Scientist: The target is a TIGR02450 family Trp-rich protein: MQSRAIRKLLHSKWTAQQVVDKQKHFIVTKLIEPECPDAPISEVEIEAVMTKRSRIISWRELDNPSHWKRGW

The starting antibody Fv is: VH: QVQLVQSGAEVKKPGASVKVSCKGSGYDFTDLAMHWVRQAPGQRLEWIGEIFLLDGVARYNQKFKGRVTLTVDISASTAYMELSSLRSEDTAVYYCARYEGGEEVREIWGQGTLVTVSS VL: DVVMTQSPLSLPVTPGEPASISCRSSQSLVSPYLLPSVNWYLQKPGQSPQLLIYGASNRASGVPDRFSGSGSGTDFTLKISRVEAEDVGVYYCMQMFQYPYTFGQGTKVEIK

The predicted pose of the binder on its target:
Amino acid sequence: MQSRAIRKLLHSKWTAQQVVDKQKHFIVTKLIEPECPDAPISEVEIEAVMTKRSRIISWRELDNPSHWKRGW
Amino acid sequence: QVQLVQSGAEVKKPGASVKVSCKGSGYDFTDLAMHWVRQAPGQRLEWIGEIFLLDGVARYNQKFKGRVTLTVDISASTAYMELSSLRSEDTAVYYCARYEGGEEVREIWGQGTLVTVSS
Amino acid sequence: DVVMTQSPLSLPVTPGEPASISCRSSQSLVSPYLLPSVNWYLQKPGQSPQLLIYGASNRASGVPDRFSGSGSGTDFTLKISRVEAEDVGVYYCMQMFQYPYTFGQGTKVEIK
């Protein structure tokens, strides 16, 4: 069963510290279901606002200020 | 404003365990992990591990795996580090630390907890 | 483990003069999507470490602009443009690129 606290990541806003392909501002759009249903959620889908392109990252990366800053 | 207040100094004998607490003023998902770091007298800082506050999952420096346990009590806004099978070389100041982010990045450190291991 | 090697280990300074501290990693810390994950800390006597620089070159909140960081790959530098008496202490670099996170040996900065 997923922790309710992890749902706070859904729709959170993030700024990439290294801008690649004009993708600077992102929103978490999805919590990725793990292959093992009992495993904790480790990945999210994050979508660039400018391009609408998405990628899957480990949400634990959000805790590294060299990677991400909260907010726009 | 986030502050980290650690439990008081401890004197332990070899073979015992110690549990250090680190109480925050609050939990915020922008501060996703609590890091633990130690410093033996006159030595460099050494990363022990981290615990992610959202789900309680810990990652350990392999040097300490098997002897260290990181836990968190979200309702008490408190993280814990327990180190077992203490040796004299575990004598150090133990710190908790976490990032606090916004427009500018800040890292908040606890005041440190001296653990002395002596026979 | 990534080894972080600092130079010099001891740096006596005169107030008002610049200071420079180097840190070298045993492997490249470069990624196409990430700033180099190198932090710089100052630990003043009797105090907890304080973050000065993150991502190799970004000043943390409240850090004076006399502190600057630079570098890429394996070579990183912290510069203090004009050392003040309050800048004494031990400076550490730290990598947060891969587990386990590791610190340099420290550089003791003191007034001569």
């Amino acid at each position: 069963m997923q922790s309710r606290a992890i749902r706070k990541l859904l729709h959170s806003k993030w700024t990439a510290q290294q801008v690649v392909d004009k993708q600077k501002h992102f929103i978490v759009t999805k919590l990725i279901e793990p292959e093992c249903p009992d495993a904790p959620i480790s990945e999210v889908e994050i979508e660039a606002v400018m391009t609408k392109r998405s990628r899957i990252i480990s949400w634990r990366e959000l805790d590294n200020p060299s990677h991400w800053k909260r907010g726009w | 404003q986030v502050q980290l207040v650690q439990s008081g100094a401890e004197v332990k004998k070899p073979g015992a365990s110690v549990k250090v607490s680190c109480k925050g003023s609050g939990y915020d998902f922008t501060d996703l992990a609590m890091h633990w770091v130690r410093q033996a007298p006159g030595q460099r800082l050494e990363w022990i591990g981290e615990i992610f506050l959202l789900d309680g999952v810990a990652r350990y420096n392999q040097k300490f795996k098997g002897r260290v346990t990181l836990t968190v009590d979200i309702s008490a806004s408190t993280a814990y580090m327990e180190l077992s099978s203490l040796r004299s070389e575990d004598t150090a100041v133990y710190y908790c630390a976490r990032y606090e982010g916004g427009e500018e990045v800040r890292e908040i450190w606890g005041q440190g907890t001296l653990v002395t291991v002596s026979s | 483990d990534v080894v972080m090697t600092q130079s010099p280990l001891s740096l006596p300074v005169t107030p008002g003069e610049p200071a420079s501290i180097s840190c070298r990693s045993s492997q490249s810390l470069v990624s196409p999507y990430l700033l180099p994950s190198v932090n710089w800390y100052l630990q003043k006597p009797g105090q907890s470490p304080q973050l000065l620089i993150y991502g190799a070159s970004n000043r943390a909140s409240g850090v004076p602009d006399r502190f600057s960081g630079s570098g890429s790959g394996t070579d990183f530098t912290l510069k203090i443009s004009r050392v003040e008496a309050e800048d004494v202490g031990v400076y550490y670099c730290m990598q947060m690129f891969q587990y386990p996170y590791t610190f340099g040996q420290g550089t003791k900065v003191e007034i001569k």

Colleague: All the structures and outcomes here are computed predictions, and none is a laboratory measurement.

Scientist: Numbering each chain sequentially, with H: and L: for the antibody's heavy and light chains and no prefix for the target, what does L:p.Gly55Gln do?

Colleague: It comes out behind in the prediction, so the start remains the reference, our best design so far. L:Gly55 in CDR-L2 makes a backbone hydrogen bond to Ser66. Glutamine may crowd that loop, but the variant has no reliable pose to confirm it.

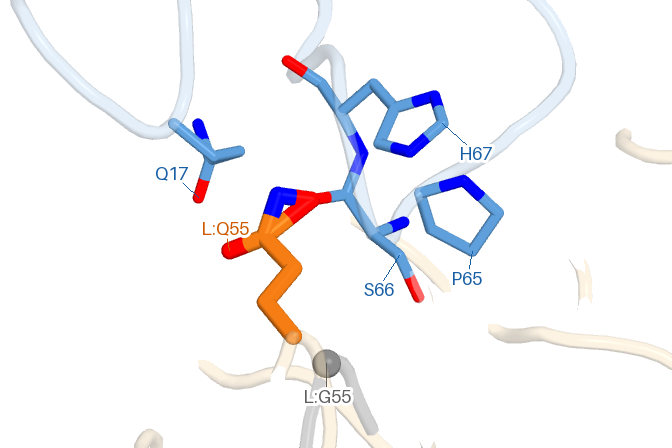
L:p.Gly55Gln near Pro65, Ser66 and His67, with the old side chain gray, the new one orange and target residues blue. Each close-up shows one of several predicted models, with close polar atoms joined by dashes; the discussion ignores those that don't recur across predictions.

Scientist: What about H:p.Phe52Trp?

Colleague: Predicted affinity falls. H:Phe52 in CDR-H2 rests against the helical residues Trp59 and Arg60. The larger indole may not fit there, though its placement is uncertain.

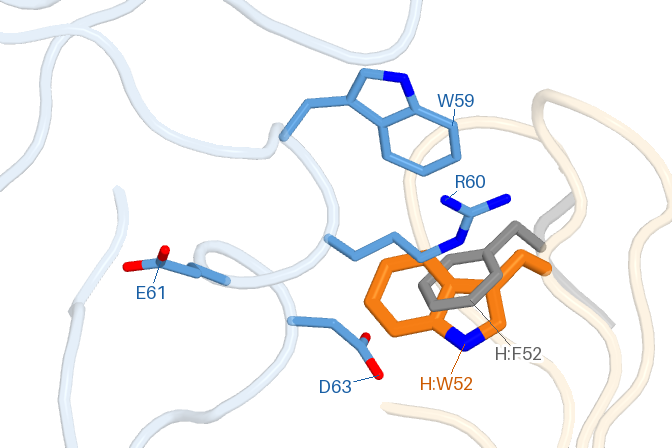
H:p.Phe52Trp beside Trp59, Arg60 and Asp63.

Scientist: And H:p.Val105Ser, in CDR-H3?

Colleague: The prediction puts it behind the reference. H:Val105 lies against Pro65, and a small polar serine would plausibly cover that nonpolar ring less well. Its own contacts cannot be assigned with confidence.

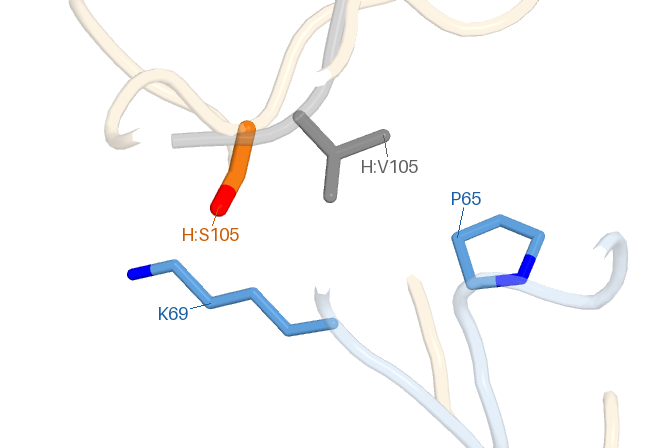
H:p.Val105Ser with Pro65 and Lys69.

Scientist: How does H:p.Ala33Gln fare?

Colleague: It lowers predicted affinity. H:Ala33 in CDR-H1 hydrogen-bonds to Asp63 through its backbone. Such a close approach may leave little room for glutamine, although the modelled complex is too uncertain to show that.

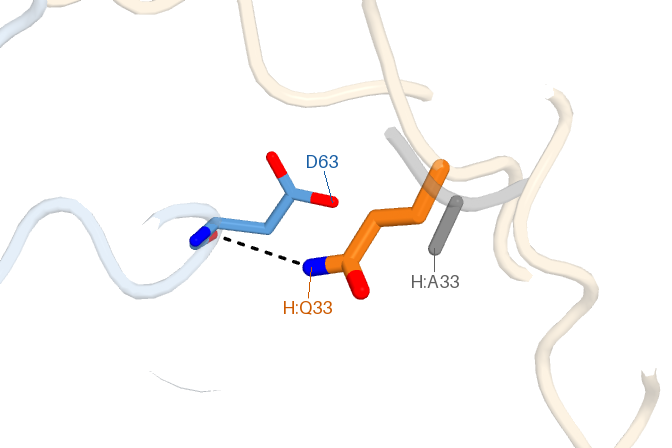
H:p.Ala33Gln next to Asp63.

Scientist: What happens with H:p.Leu54Trp?

Colleague: This step comes out behind in the prediction. H:Leu54 in CDR-H2 nestles among Ala5, Leu9 and Trp59, with a backbone hydrogen bond to Ser3. The variant has no dependable pose, so I can only infer that tryptophan is too bulky for this hydrophobic patch.

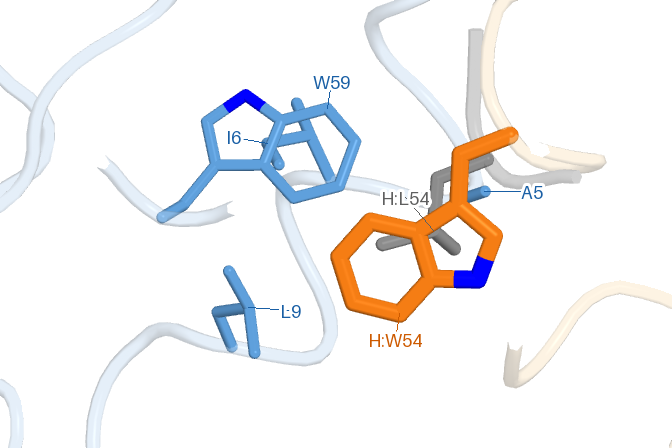
H:p.Leu54Trp among Ala5, Ile6, Leu9 and Trp59.

Scientist: And H:p.Gly101Lys?

Colleague: Predicted affinity rises sharply, and this becomes the reference. H:Gly101 in CDR-H3 has no consistent contact, whereas lysine lies along Asp63, Pro65 and Lys69 and forms a main-chain hydrogen bond with the backbone of Arg70. Its long side chain probably fills unused space, and its charge may suit acidic Asp63.

Elsewhere, H:Ala33 gains packing against Asp63, H:Val57 against Pro40 and L:Met96 against Pro65, while L:Leu35 loses its backbone hydrogen bond with Ser66.

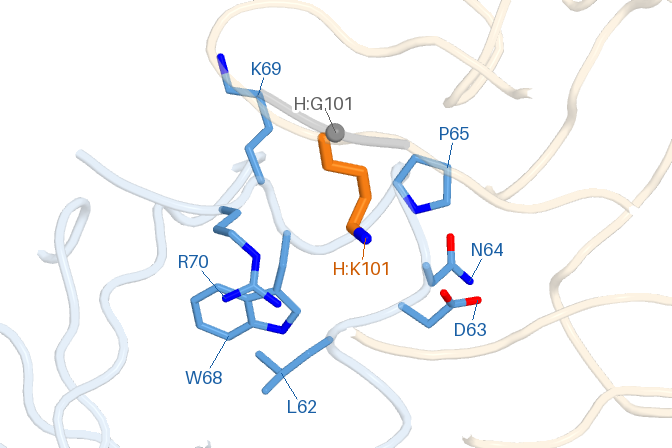
H:p.Gly101Lys with Asp63, Pro65, Lys69 and Arg70.

Scientist: With that lysine in place, what does L:p.Leu34Gly do?

Colleague: It comes out ahead in the prediction and is carried forward. L:Leu34 in CDR-L1 leans on His67, while glycine only grazes Gln18, Ser66 and His67. However, L:Leu35 regains its backbone bond with Ser66 and L:Ser37 gains a hydrogen bond to Asn64, though L:Tyr33 leaves Val20. Glycine's flexibility may let its neighbours settle against the target loop.

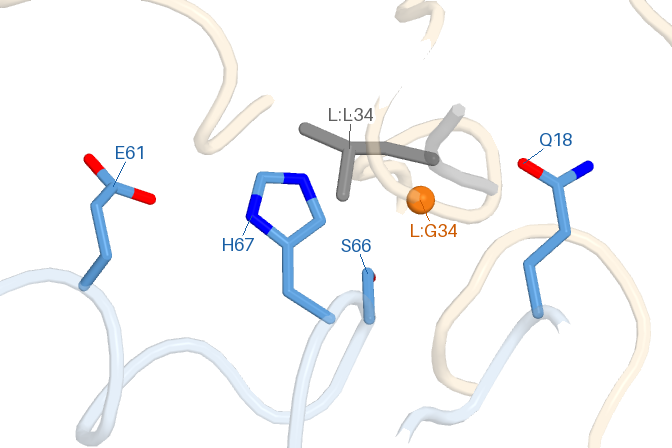
L:p.Leu34Gly near Gln18, Ser66 and His67.

Scientist: What about H:p.Thr30Trp + H:p.Leu32Val + H:p.Leu54Ile?

Colleague: Predicted affinity falls steeply. H:Trp30 presses against Lys8 and Leu9, where threonine only skims Lys8 and Arg70, and H:Ile54 keeps leucine's partners. But H:Leu32 sits against Trp14, Trp59, Leu62 and Asp63, whereas valine scarcely reaches Asp63 and Arg70.

H:Lys101 also trades Pro65 and Lys69 for a salt bridge with Asp63, H:Phe52 gains Asp63, and H:Val57 loses Pro40. The lost hydrophobic packing of H:Leu32 is a plausible cause, but this step isolates no single edit.

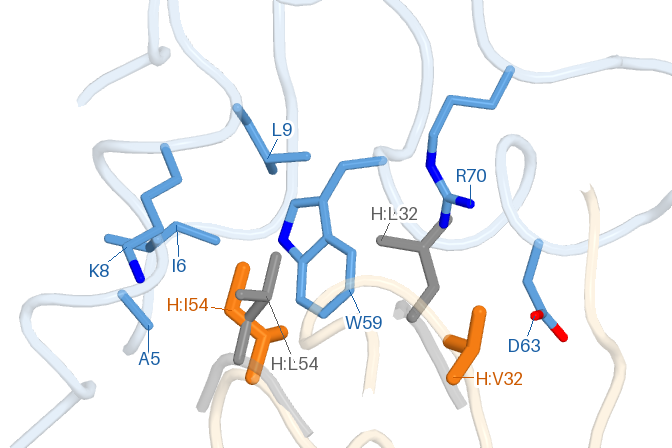
H:p.Leu32Val + H:p.Leu54Ile with Ala5, Leu9, Trp59 and Asp63.

Scientist: And H:p.Leu32Tyr + H:p.Val105Ile + L:p.Tyr33Phe?

Colleague: That combination lands far behind in the prediction. H:Tyr32 keeps only Asp63 from leucine's partners. H:Ile105 firms up what is now a faint contact with Pro65, and L:Phe33 stays peripheral, like the tyrosine.

H:Asp31 gains a salt bridge with Lys8, plus packing and a backbone hydrogen bond with Arg70. Yet H:His35 loses its hydrogen bond to Asp63, and H:Lys101 its packing against Asp63 and Pro65. These central losses may outweigh the gains, though I cannot assign them to one edit.

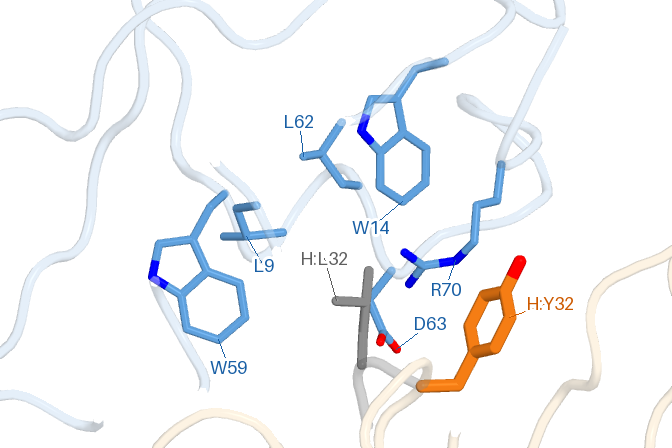
H:p.Leu32Tyr with Trp14, Trp59, Leu62 and Asp63.

Scientist: How does H:p.Tyr99Glu compare?

Colleague: There is a large fall in predicted affinity. H:Tyr99 in CDR-H3 sits against Pro65, and aromatic rings generally pair well with proline. Glutamate would remove that surface and might repel Asp63, but the variant cannot be placed reliably.

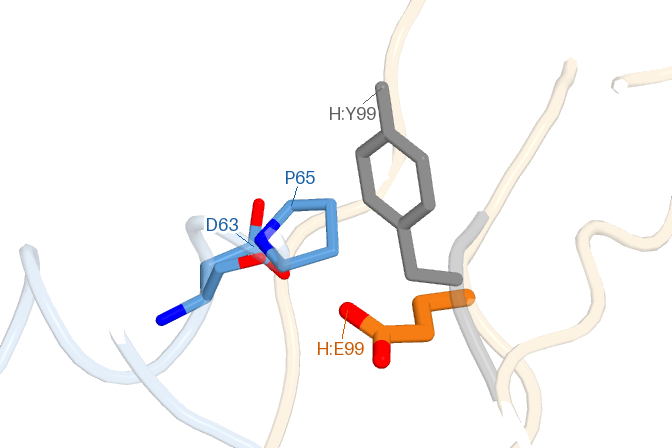
H:p.Tyr99Glu laid onto the earlier design's pose, with Asp63 and Pro65.

Scientist: What does H:p.Phe52Tyr give?

Colleague: It comes out far behind in the prediction. Tyrosine adds only a hydroxyl to the ring facing Trp59 and Arg60, yet no trustworthy pose emerges. Together with the tryptophan result, this suggests a site with little tolerance for extra bulk or polarity.

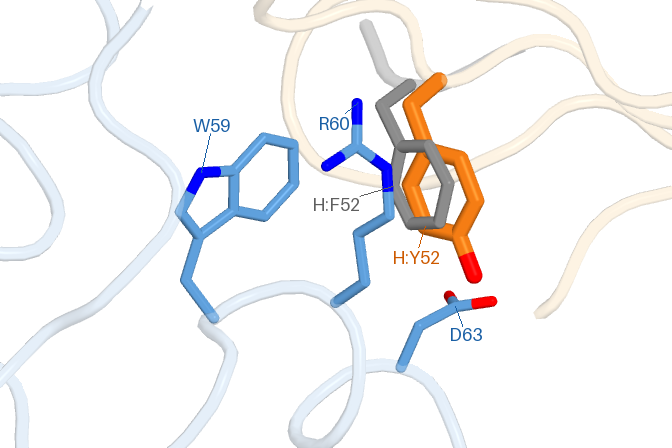
H:p.Phe52Tyr beside Trp59, Arg60 and Asp63.

Scientist: And H:p.Ala33Thr?

Colleague: Predicted affinity falls a long way. In the reference, H:Ala33 both touches Asp63 and holds it by a backbone hydrogen bond. Threonine's arrangement is unresolved, but it and glutamine are both larger than alanine, so space is probably limiting.

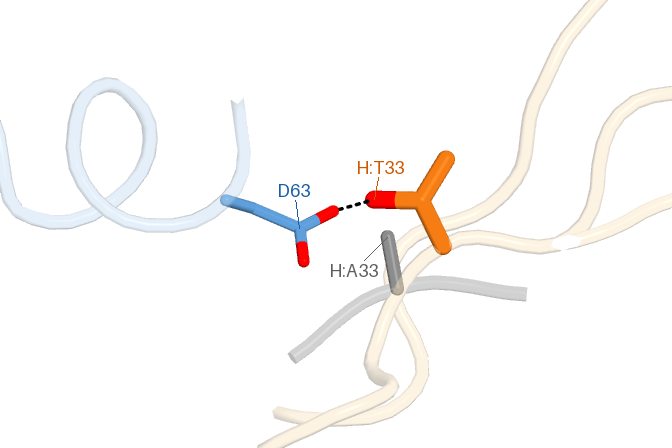
H:p.Ala33Thr next to Asp63.

Scientist: What about H:p.Val57Leu?

Colleague: The prediction places it behind the reference. H:Val57 in CDR-H2 contacts both Pro40 and Arg60, while leucine keeps only Pro40. The shorter, beta-branched valine seems to fit between them better.

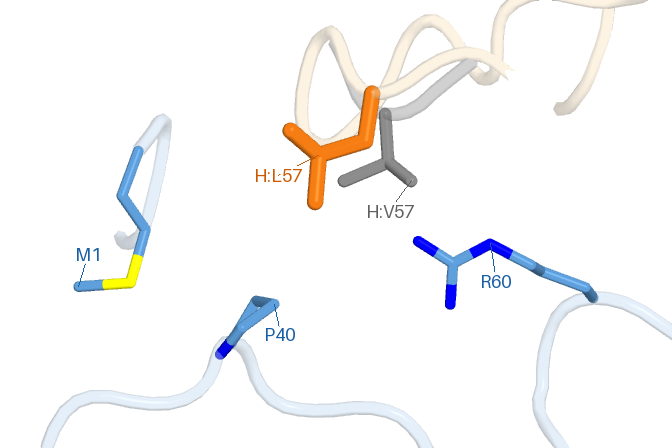
H:p.Val57Leu with Pro40 and Arg60.

Scientist: How does H:p.Met34Ile + H:p.Lys101Arg + L:p.Gly34Phe fare?

Colleague: Predicted affinity falls. Neither H:Met34 nor H:Ile34 steadily contacts the target. H:Arg101 concentrates on Asp63, with packing, a salt bridge and hydrogen bonds to the Leu62 and Asp63 backbone, giving up lysine's contacts with Pro65, Lys69 and Arg70. L:Phe34 meets Glu61 and His67, but L:Ser37 loses its bond to Asn64. Either trade could be responsible.

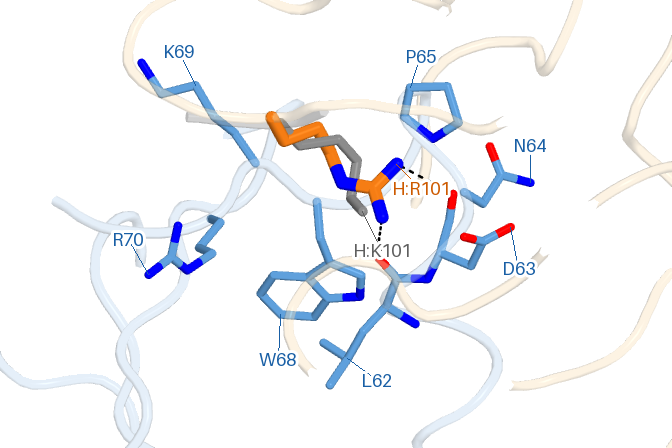
H:p.Lys101Arg with Leu62, Asp63, Pro65, Lys69 and Arg70.

Scientist: And H:p.Thr30Leu + H:p.Met34Ile + L:p.Val38Leu?

Colleague: This step comes out ahead in the prediction and becomes the reference. H:Leu30 in CDR-H1 settles against Leu9 and Arg70, replacing threonine's glancing contacts. H:Ile34 has no regular target partner, and L:Leu38 only brushes Ser66, as valine does. H:Phe29 also gains packing against Ala5, and L:Met96 against Asn64. The added nonpolar surface of H:Leu30 may help, but the other edits could contribute by shaping the loops.

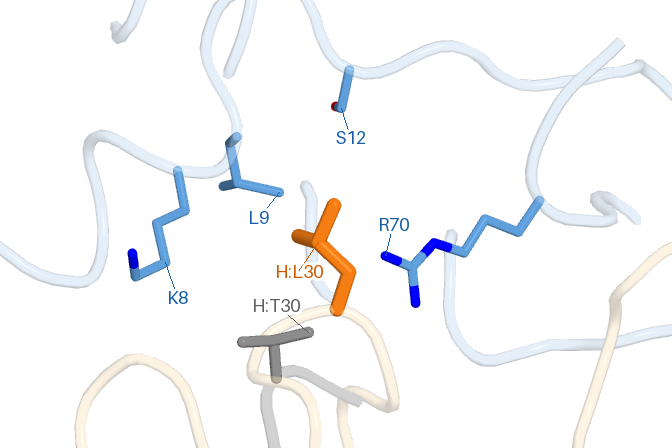
H:p.Thr30Leu near Lys8, Leu9, Ser12 and Arg70.

Scientist: What does H:p.Asp31Gly do?

Colleague: Predicted affinity is about level, and the reference stays. The salt bridge from H:Asp31 to Arg70 disappears, with no steady contact from glycine. H:Leu30 also loses Leu9, and H:Lys101 loses Lys69. The contacts do not explain why this costs so little.

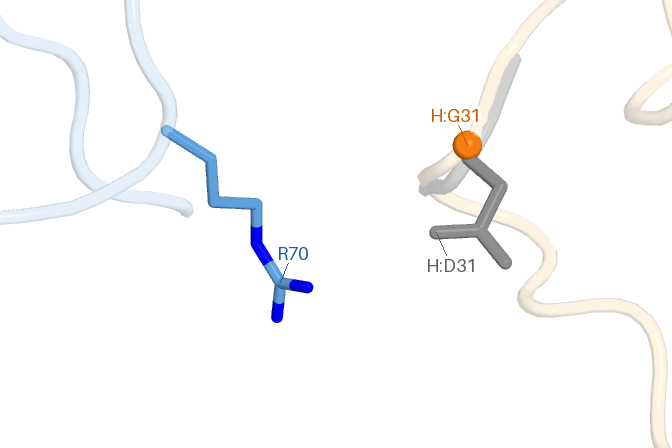
H:p.Asp31Gly beside Arg70.

Scientist: Which design is best overall?

Colleague: It carries H:p.Thr30Leu + H:p.Met34Ile + H:p.Gly101Lys + L:p.Leu34Gly + L:p.Val38Leu, and comes out far ahead of the start in the prediction, with a confidently modelled interface.

Its sequence is: VH: QVQLVQSGAEVKKPGASVKVSCKGSGYDFLDLAIHWVRQAPGQRLEWIGEIFLLDGVARYNQKFKGRVTLTVDISASTAYMELSSLRSEDTAVYYCARYEKGEEVREIWGQGTLVTVSS VL: DVVMTQSPLSLPVTPGEPASISCRSSQSLVSPYGLPSLNWYLQKPGQSPQLLIYGASNRASGVPDRFSGSGSGTDFTLKISRVEAEDVGVYYCMQMFQYPYTFGQGTKVEIK

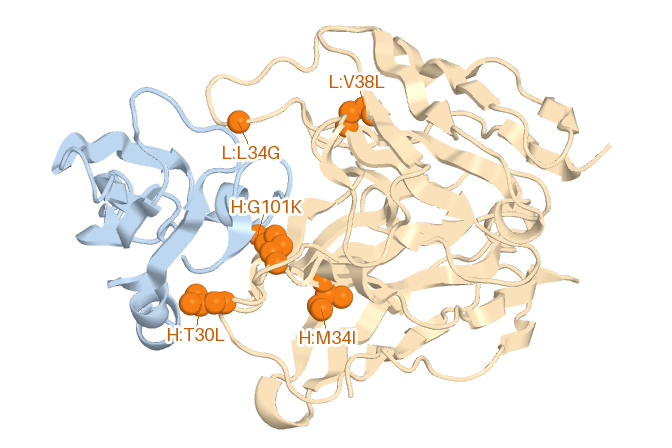
The whole final complex, with the target pale blue, the binder pale orange and side chains that differ from the start as orange spheres.

Scientist: So what does this target want from a binder?

Colleague: The predictions favor close coverage from Trp59 to Arg70, along with the helix bearing Ala5 and Leu9. H:Lys101 gives the largest predicted gain, with a long, flexible residue spanning Asp63, Pro65 and Lys69. Around Asp63, they favor a small H:Ala33, with H:His35 supplying a hydrogen bond. Pro65 suits aromatic H:Tyr99 and nonpolar H:Val105.

On the hydrophobic surfaces, they favor fitted side chains: H:Leu54, H:Phe52 and H:Val57, with H:Leu32 and H:Leu30 supported only by combined edits. Near Asn64 and Ser66, they favor flexible L:Gly34, whose neighbours make the hydrogen bonds.

They argue against enlarging H:Ala33, H:Phe52, H:Leu54, H:Val57 or L:Gly55, and against replacing Pro65's partners with small polar or acidic residues. A salt bridge alone is a poor guide: designs that gain one can still fall behind in the prediction, and losing the one at H:Asp31 makes little predicted difference.